# Nanobody substitutions against a Myxococcales four helix bundle protein

Target, a four helix bundle protein from a Myxococcales bacterium: MSLRIQTTALEVISLLRPLMPRLRRFDSSLANQIARSASSVALNIGEGEHSSGGTRRQRYLSAAGSANETCSALKVALAWGYLQRQDCEVLFQRLDHILAVLWKLTRTA

Starting nanobody (both chains numbered sequentially): QVQLVESGGGLVQAGGSLRLSCTASGRTDSTAPYAWFRQAPGKERDRVSAIGWGGLYTWYHDSVKGRFTISRDNAKNTVYLQMNSLKPEDTAVYYCAAGPFDSPSYSEDYEYWGQGTQVTVSS

Predicted structure:
């Protein structure tokens, strides 16, 4: 692992893990969506690190899309009351950081 | 090389409002996280509020929740703290903090600090 944000993406998964049983009891479809999108962030960052040029940029853009999807799905869980804001505070901090770094890495010039 | 300049402090009566601003200049990166800290005489400096790059993450100390609102304008490199329903215990020097700009930050490792602005709340 050469980028710190891949470690941060794995931390997001670790933070989600204890929440997943509760999410699945309320809404298994949303829980599966969160699990897939959170995993996709880490996987796309890893593939980007082993790529270059336009392929690398596309992998980082895909990671950003998955991070945004994870954020949106967590907001949906909050809106339904499946989770409380304090459950998500650190998750949002980590996802905001991941998005900031990916934005910087994908800016032209 | 980043310089942070706070403004908007002053004297206000209890129950009043103030809006603090913090403008970053120099070699700034709009992706940096920001926070407001405050320090009363003889007290440790405490974090009051924090905001991430996209505004997805915001945080408030329990003593200010519901009264203070943090926001940011990335185009202006400016962070705001709207302080409503002020109490005498809010009296302190308020500091803006930012960064790190070029490496990951998780919440409380701020690289740059302003000189502070005095907020005084009279009863």

All structures and outcomes were computed, not measured by experiment.

## Trial 1: L56->V/F101->D

Binder L56 (CDR2) lay against target C71, F92, L95 and D96, while binder F101 (CDR3) made a backbone hydrogen bond with target K104. The substituted complex was predicted to be far more stable and became the running best. V56 kept its contacts except target L95, D101 only grazed target K104, and binder D29 moved its salt bridge from target K104 to R107. Added negative charge may have suited this basic patch, though neither substitution was isolated.

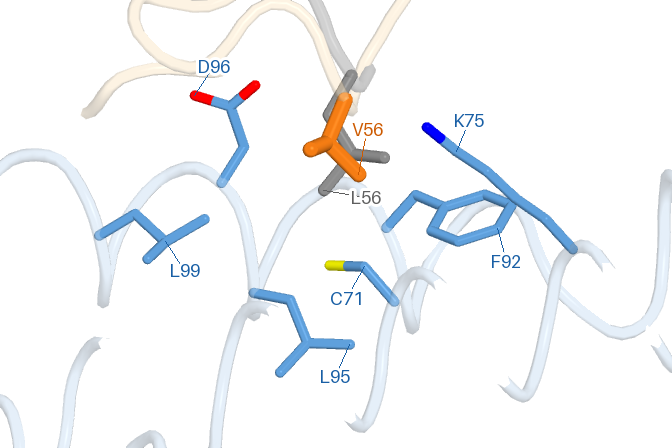
L56->V near target C71, F92, L95 and D96, with the old side chain gray, the new one orange and target residues blue. In every panel, a dashed line is a polar contact in that particular model; the text goes by what most predictions agree on, which may be fewer bonds.

## Trial 2: G52->D/V56->P/Y57->W/Y106->L

Binder G52, V56 and Y57 surrounded target D96, and binder Y106 (CDR3) rested on target Q93, R94 and H97. Modelled binding was much looser, and the running best stood. No reliable pose emerged. Possibly D52 repelled target D96, or proline disrupted CDR2's backbone hydrogen bonding.

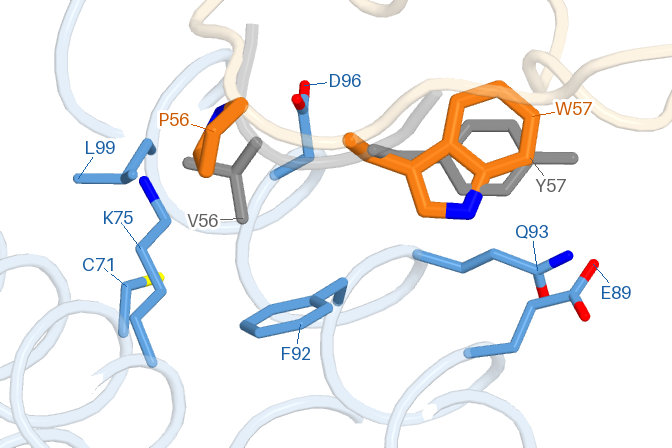
Y57->W and V56->P overlaid on the earlier pose, near target F92, Q93 and D96.

## Trial 3: S103->T/S107->N

Neither binder serine, both in CDR3, touched the target consistently. The variant was predicted to hold on more loosely than the running best and was dropped. The new side chains also made no lasting contact, but binder S105 lost hydrogen bonds to target D96 and H97, suggesting a shifted loop.

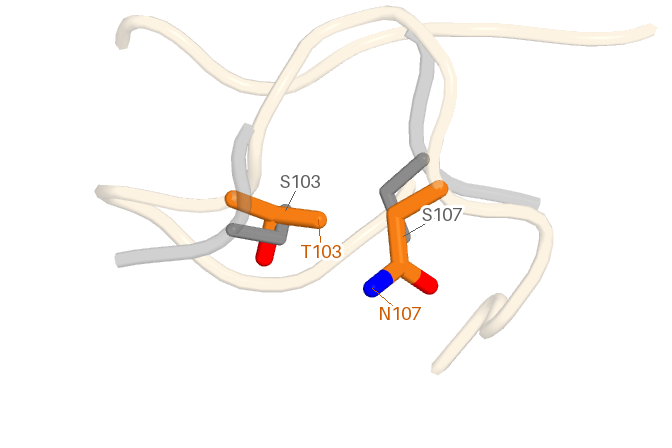
S103->T and S107->N, with no target residue close enough to draw.

## Trial 4: D29->T/V56->R/D102->N/P104->R

Binder D29 (CDR1) paired with target R107, and V56 sat against target C71 and F92. In CDR3, D102 skimmed target K104 and P104 touched target H97. The computed verdict was greatly reduced binding, so nothing was kept. The pose was uncertain, but every substitution made the binder more positive, probably a poor match for the target's basic residues.

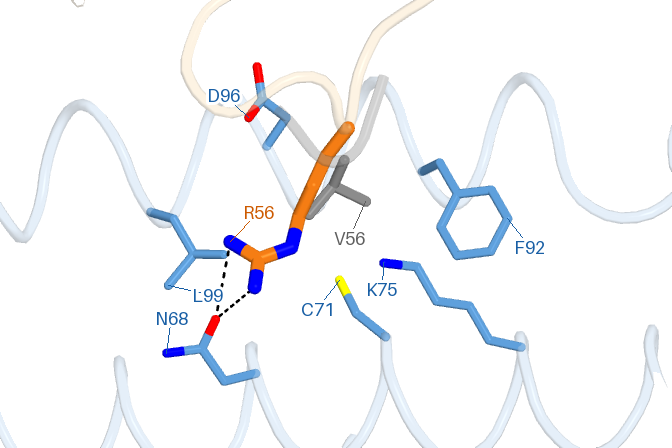
V56->R near target C71, F92, D96 and L99.

## Trial 5: V56->L/D101->Y

Binder V56 contacted target C71, F92 and D96, and binder D101 lay at the edge of target K104. The variant was predicted to lose much affinity and was discarded. L56 matched valine's contacts, Y101 had no stable partner, and binder D29 swung back from target R107 to K104. This resembled the starting arrangement, suggesting that leucine at 56, an aromatic at 101, or both were unfavorable.

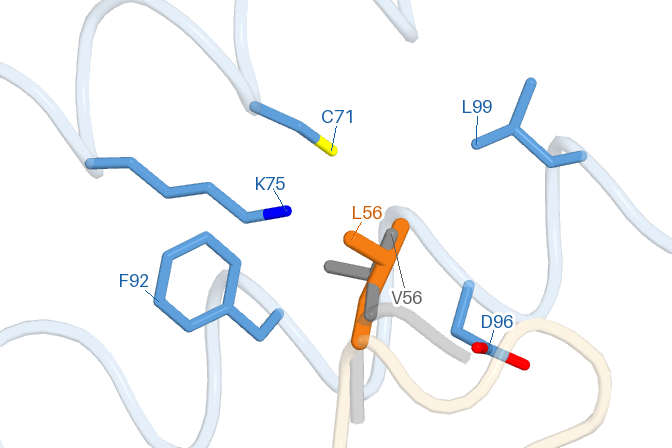
V56->L near target C71, F92 and D96.

## Trial 6: P104->R/Y106->D

Binder P104 and Y106 both leaned on target H97, with Y106 also covering target Q93 and R94. Modelled target engagement fell sharply, leaving the running best unchanged. D106 formed a salt bridge with target R94, but binder R104 brought positive charge beside that same arginine. Repulsion and the missing aromatic ring plausibly outweighed the new pair.

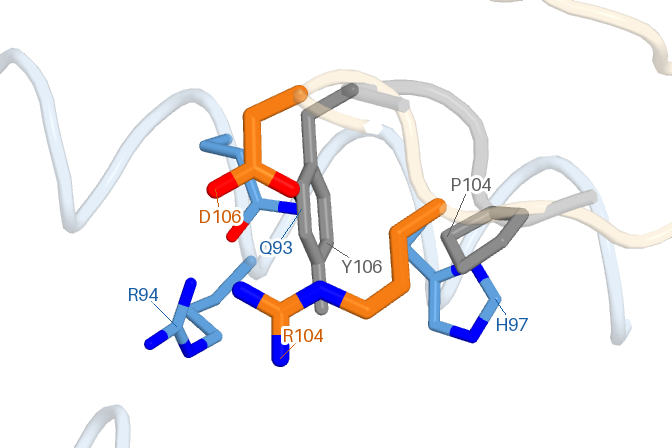
Y106->D and P104->R near target Q93, R94 and H97.

## Trial 7: D29->S/P104->R

Binder D29 contacted target W103 and R107, and binder P104 met target H97. The complex was predicted to be far less stable, and the variant was dropped. Neither new residue held a contact, and binder S105 lost its side-chain hydrogen bond to target D96. Both CDR1 and CDR3 appeared to have lost anchors.

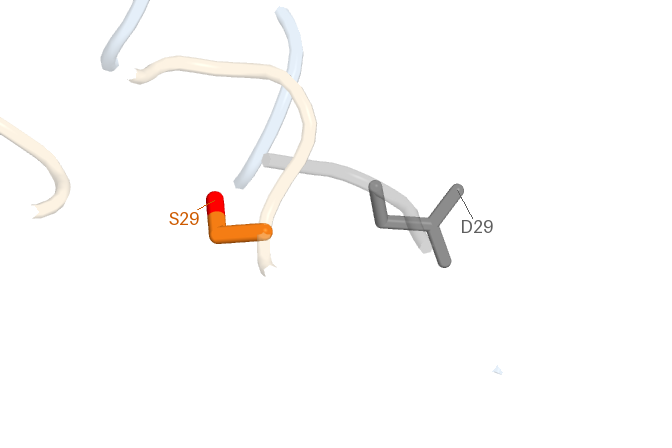
D29->S with the old binder overlaid on the new pose and no target residue close enough to draw.

## Trial 8: D29->G/T31->S/G52->D/Y106->K

Binder D29 paired with target R107, T31 (CDR1) nestled against target A100, W103 and K104, G52 bordered target D96, and Y106 covered target Q93, R94 and H97. Much looser binding was predicted, so the running best remained. Without a dependable pose, the cause was unclear, though D52 and K106 each risked meeting a like charge.

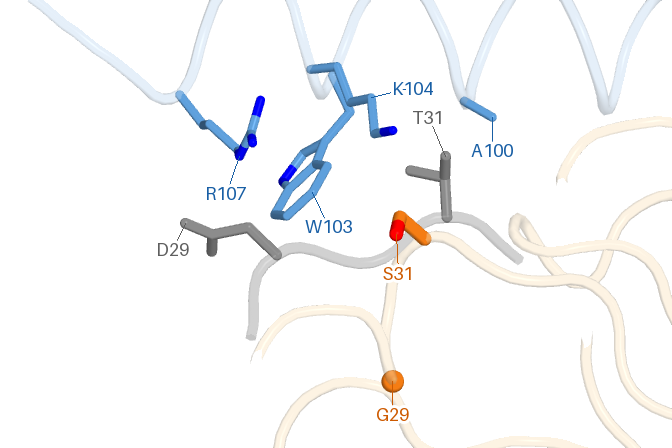
T31->S and D29->G overlaid on the earlier pose, near target A100, W103, K104 and R107.

## Trial 9: T31->I/S105->Y

Binder T31 adjoined target W103, and binder S105 (CDR3) hydrogen-bonded to target D96 and H97. The modelled hold was far looser than that of the running best, which stayed. The variant could not be placed reliably, perhaps because larger side chains crowded these close contacts.

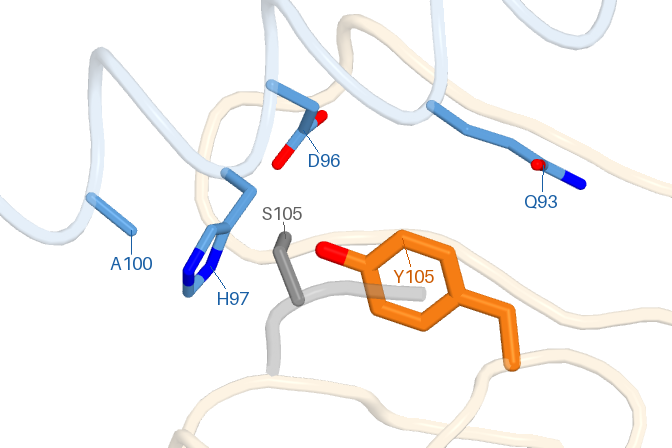
S105->Y overlaid on the earlier pose, near target Q93, D96 and H97.

## Trial 10: G55->D/Y106->R

Binder G55 (CDR2) made a backbone hydrogen bond to target D96, and binder Y106 lay beside target R94. The computed verdict was sharply reduced binding, and neither substitution was kept. No trustworthy pose resulted, though both new charges probably faced like charges on the target.

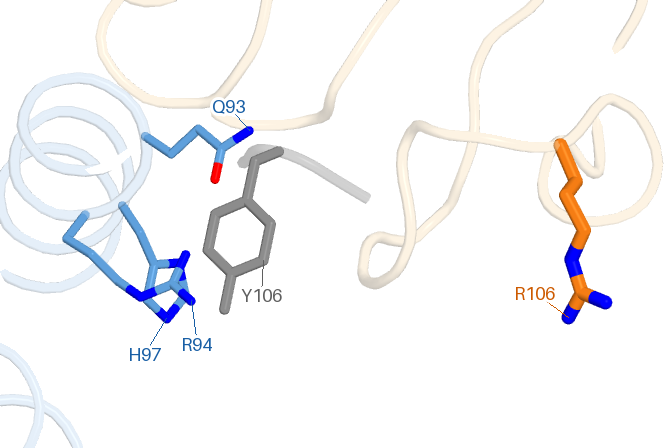
Y106->R overlaid on the earlier pose, near target Q93, R94 and H97.

## Trial 11: W53->F/S105->D/E108->A

Binder W53 (CDR2) rested on target L99, A100 and W103, S105 bonded to target D96 and H97, and E108 (CDR3) had no regular partner. The variant was predicted to gain affinity and became the running best. F53 retained target A100 and W103, binder V56 took over target L99, and binder Y57 gained a hydrogen bond to target E89. D105 only brushed target Q93 and R94, and A108 stayed free. The smaller ring may have let CDR2 settle, but no substitution was tested alone.

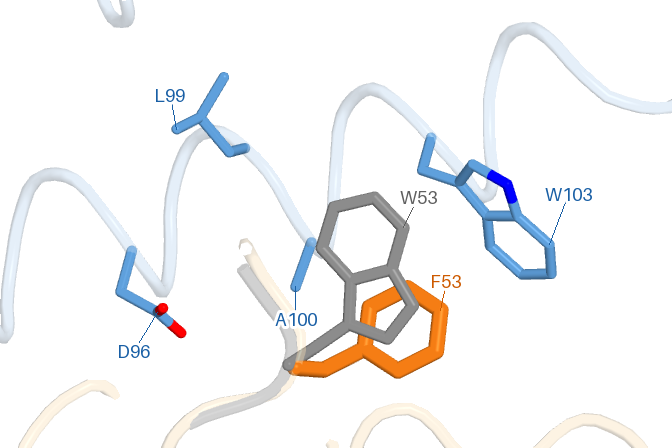
W53->F near target D96, L99, A100 and W103.

## Trial 12: Y34->M/T58->Q/S103->T/S107->N

Binder Y34 (CDR1) had no lasting target contact, and T58 (CDR2) made a backbone hydrogen bond with target R85. Binder S103 and S107 grazed target H97 and Q93, respectively. Predicted target engagement improved, making this the running best. N107 added a hydrogen bond to target Q93, while the other contacts were unchanged. The same CDR3 pair had fared worse in trial 3, so either its effect depended on context or the other substitutions compensated.

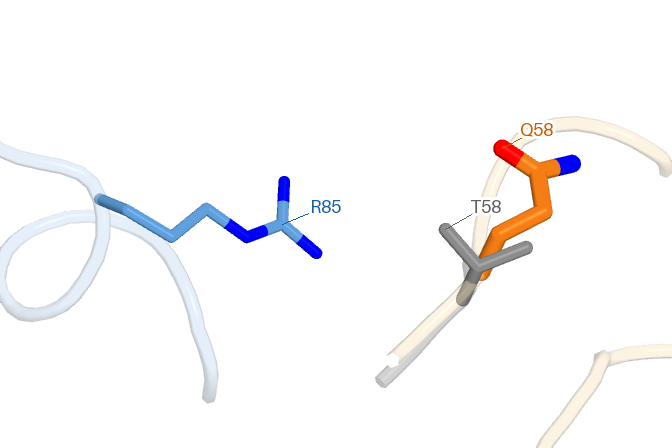
T58->Q near target R85.

## Trial 13: G55->A/P104->I

Binder G55 and P104 made backbone hydrogen bonds to target D96 and R94, respectively. The complex was predicted to be much less stable and was set aside. A55 kept its bond, but I104's switched to target Q93, and binder N107 lost its own bond there. Proline's rigidity may have been holding CDR3 in position.

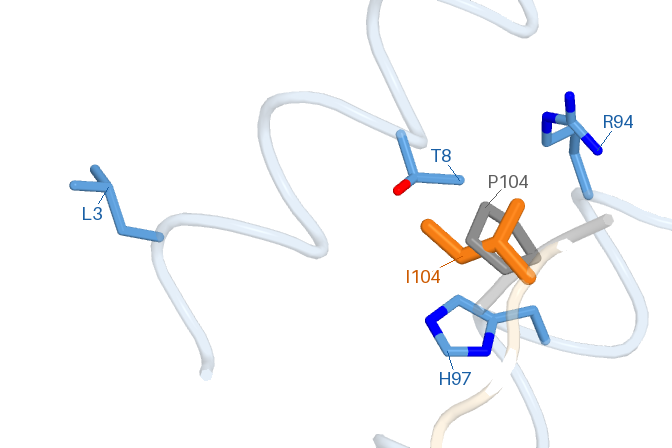
P104->I near target T8, R94 and H97.

## Trial 14: F53->W/V56->G/T103->S

Binder F53 lay on target A100 and W103, V56 on target C71, D96 and L99, and T103 just reached target H97. Modelled binding was looser, so the running best stood. W53 kept the same contacts and S103 gained a backbone bond to target H97. However, G56 hardly reached the target, and binder G55 and Y57 lost bonds to target D96 and E89. Removing valine probably loosened CDR2.

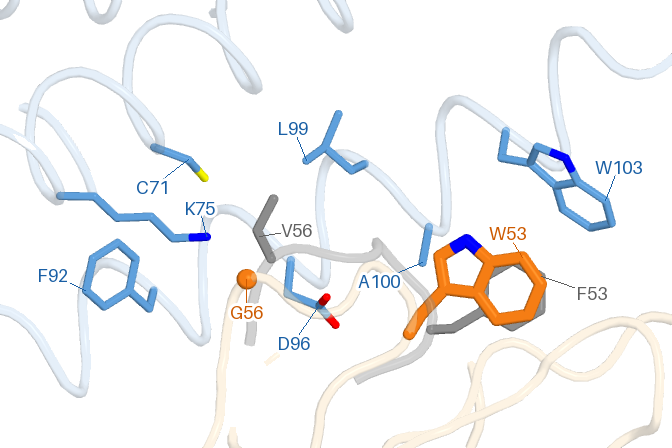
V56->G and F53->W near target C71, D96, L99 and W103.

## Trial 15: G54->N/P104->V

Binder G54 (CDR2) bonded through its backbone to target D96, and binder P104 sat against target R94 and H97. The variant was predicted to grip far more loosely than the running best and was dropped. N54 gained contact with target L99, but binder V56 lost it, and V104 left target R94. Distortion of either loop could have been responsible.

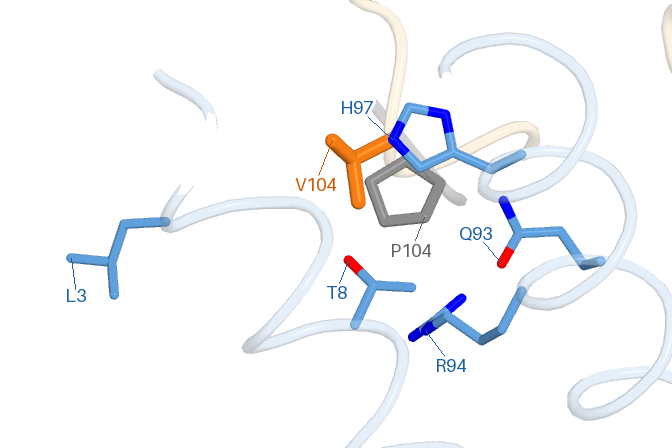
P104->V near target Q93, R94 and H97.

## Trial 16: D29->V/G52->S

Binder D29 engaged target K104 and R107, while binder G52 skirted target D96. The computed verdict was greatly reduced binding, and the running best remained. No credible pose was found. Valine could not form the salt bridge, and serine may have crowded CDR2.

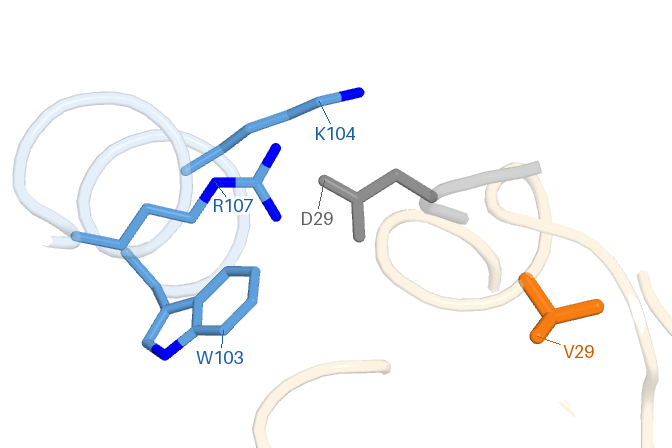
D29->V overlaid on the earlier pose, near target W103, K104 and R107.

## Trial 17: F53->V/W59->K/D102->E

Binder F53 contacted target A100 and W103, while binder W59 (CDR2) and D102 lightly touched target E89 and H97, respectively. A large affinity loss was predicted, and the variant was discarded. K59 formed a salt bridge with target E89 and E102 remained peripheral, but V53 fell short of target W103. Backbone bonds to target R85 and R94 also disappeared. The new charge pair apparently could not offset these losses.

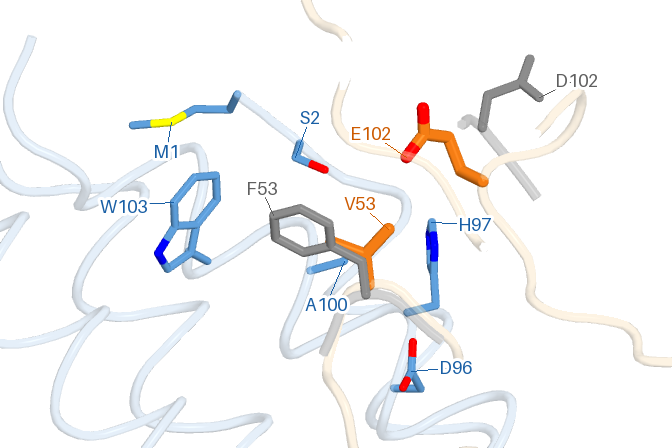
F53->V and D102->E near target H97, A100 and W103.

## The best design and what the target wanted

The best design came from trial 12, combining its substitutions with those of trials 1 and 11. It had a confident modelled interface and was predicted to bind far better than the start.

Final sequence: QVQLVESGGGLVQAGGSLRLSCTASGRTDSTAPMAWFRQAPGKERDRVSAIGFGGVYQWYHDSVKGRFTISRDNAKNTVYLQMNSLKPEDTAVYYCAAGPDDTPDYNADYEYWGQGTQVTVSS

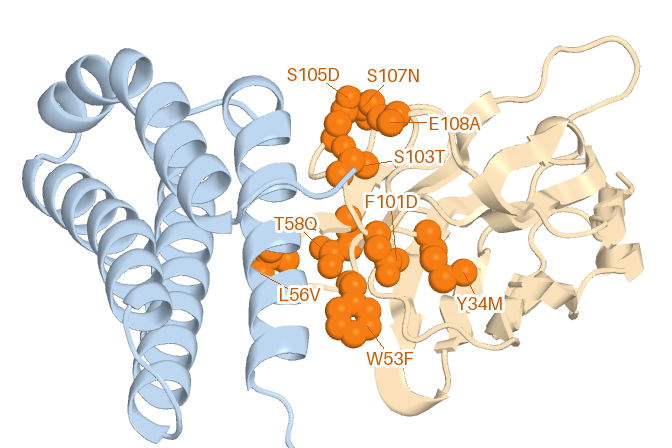
The final complex, with the target pale blue, the binder pale orange and side chains differing from the start as orange spheres.

The predictions favored a CDR2 whose backbone, from binder 53 to 57, hydrogen-bonded to target D96, with glycines retained at 52, 54 and 55. They favored an aromatic at binder 53 against target A100 and W103, valine at 56 against target C71 and L99, and tyrosine at 57 reaching target E89 and Q93.

Aspartates at binder 29 and 101 complemented target R107 and K104, while the small binder T31 lay against target W103. In CDR3, the predictions favored proline at 104 against target R94 and H97, tyrosine at 106 across target Q93, D96 and H97, and a hydrogen-bonding asparagine at 107.

They disfavored removing binder D29, P104 or Y106, enlarging the CDR2 glycines, and placing like charges near target R94 or D96. New salt bridges did not rescue variants that also lost aromatic contacts. Because substitutions always came in groups, each single-position preference remained an inference.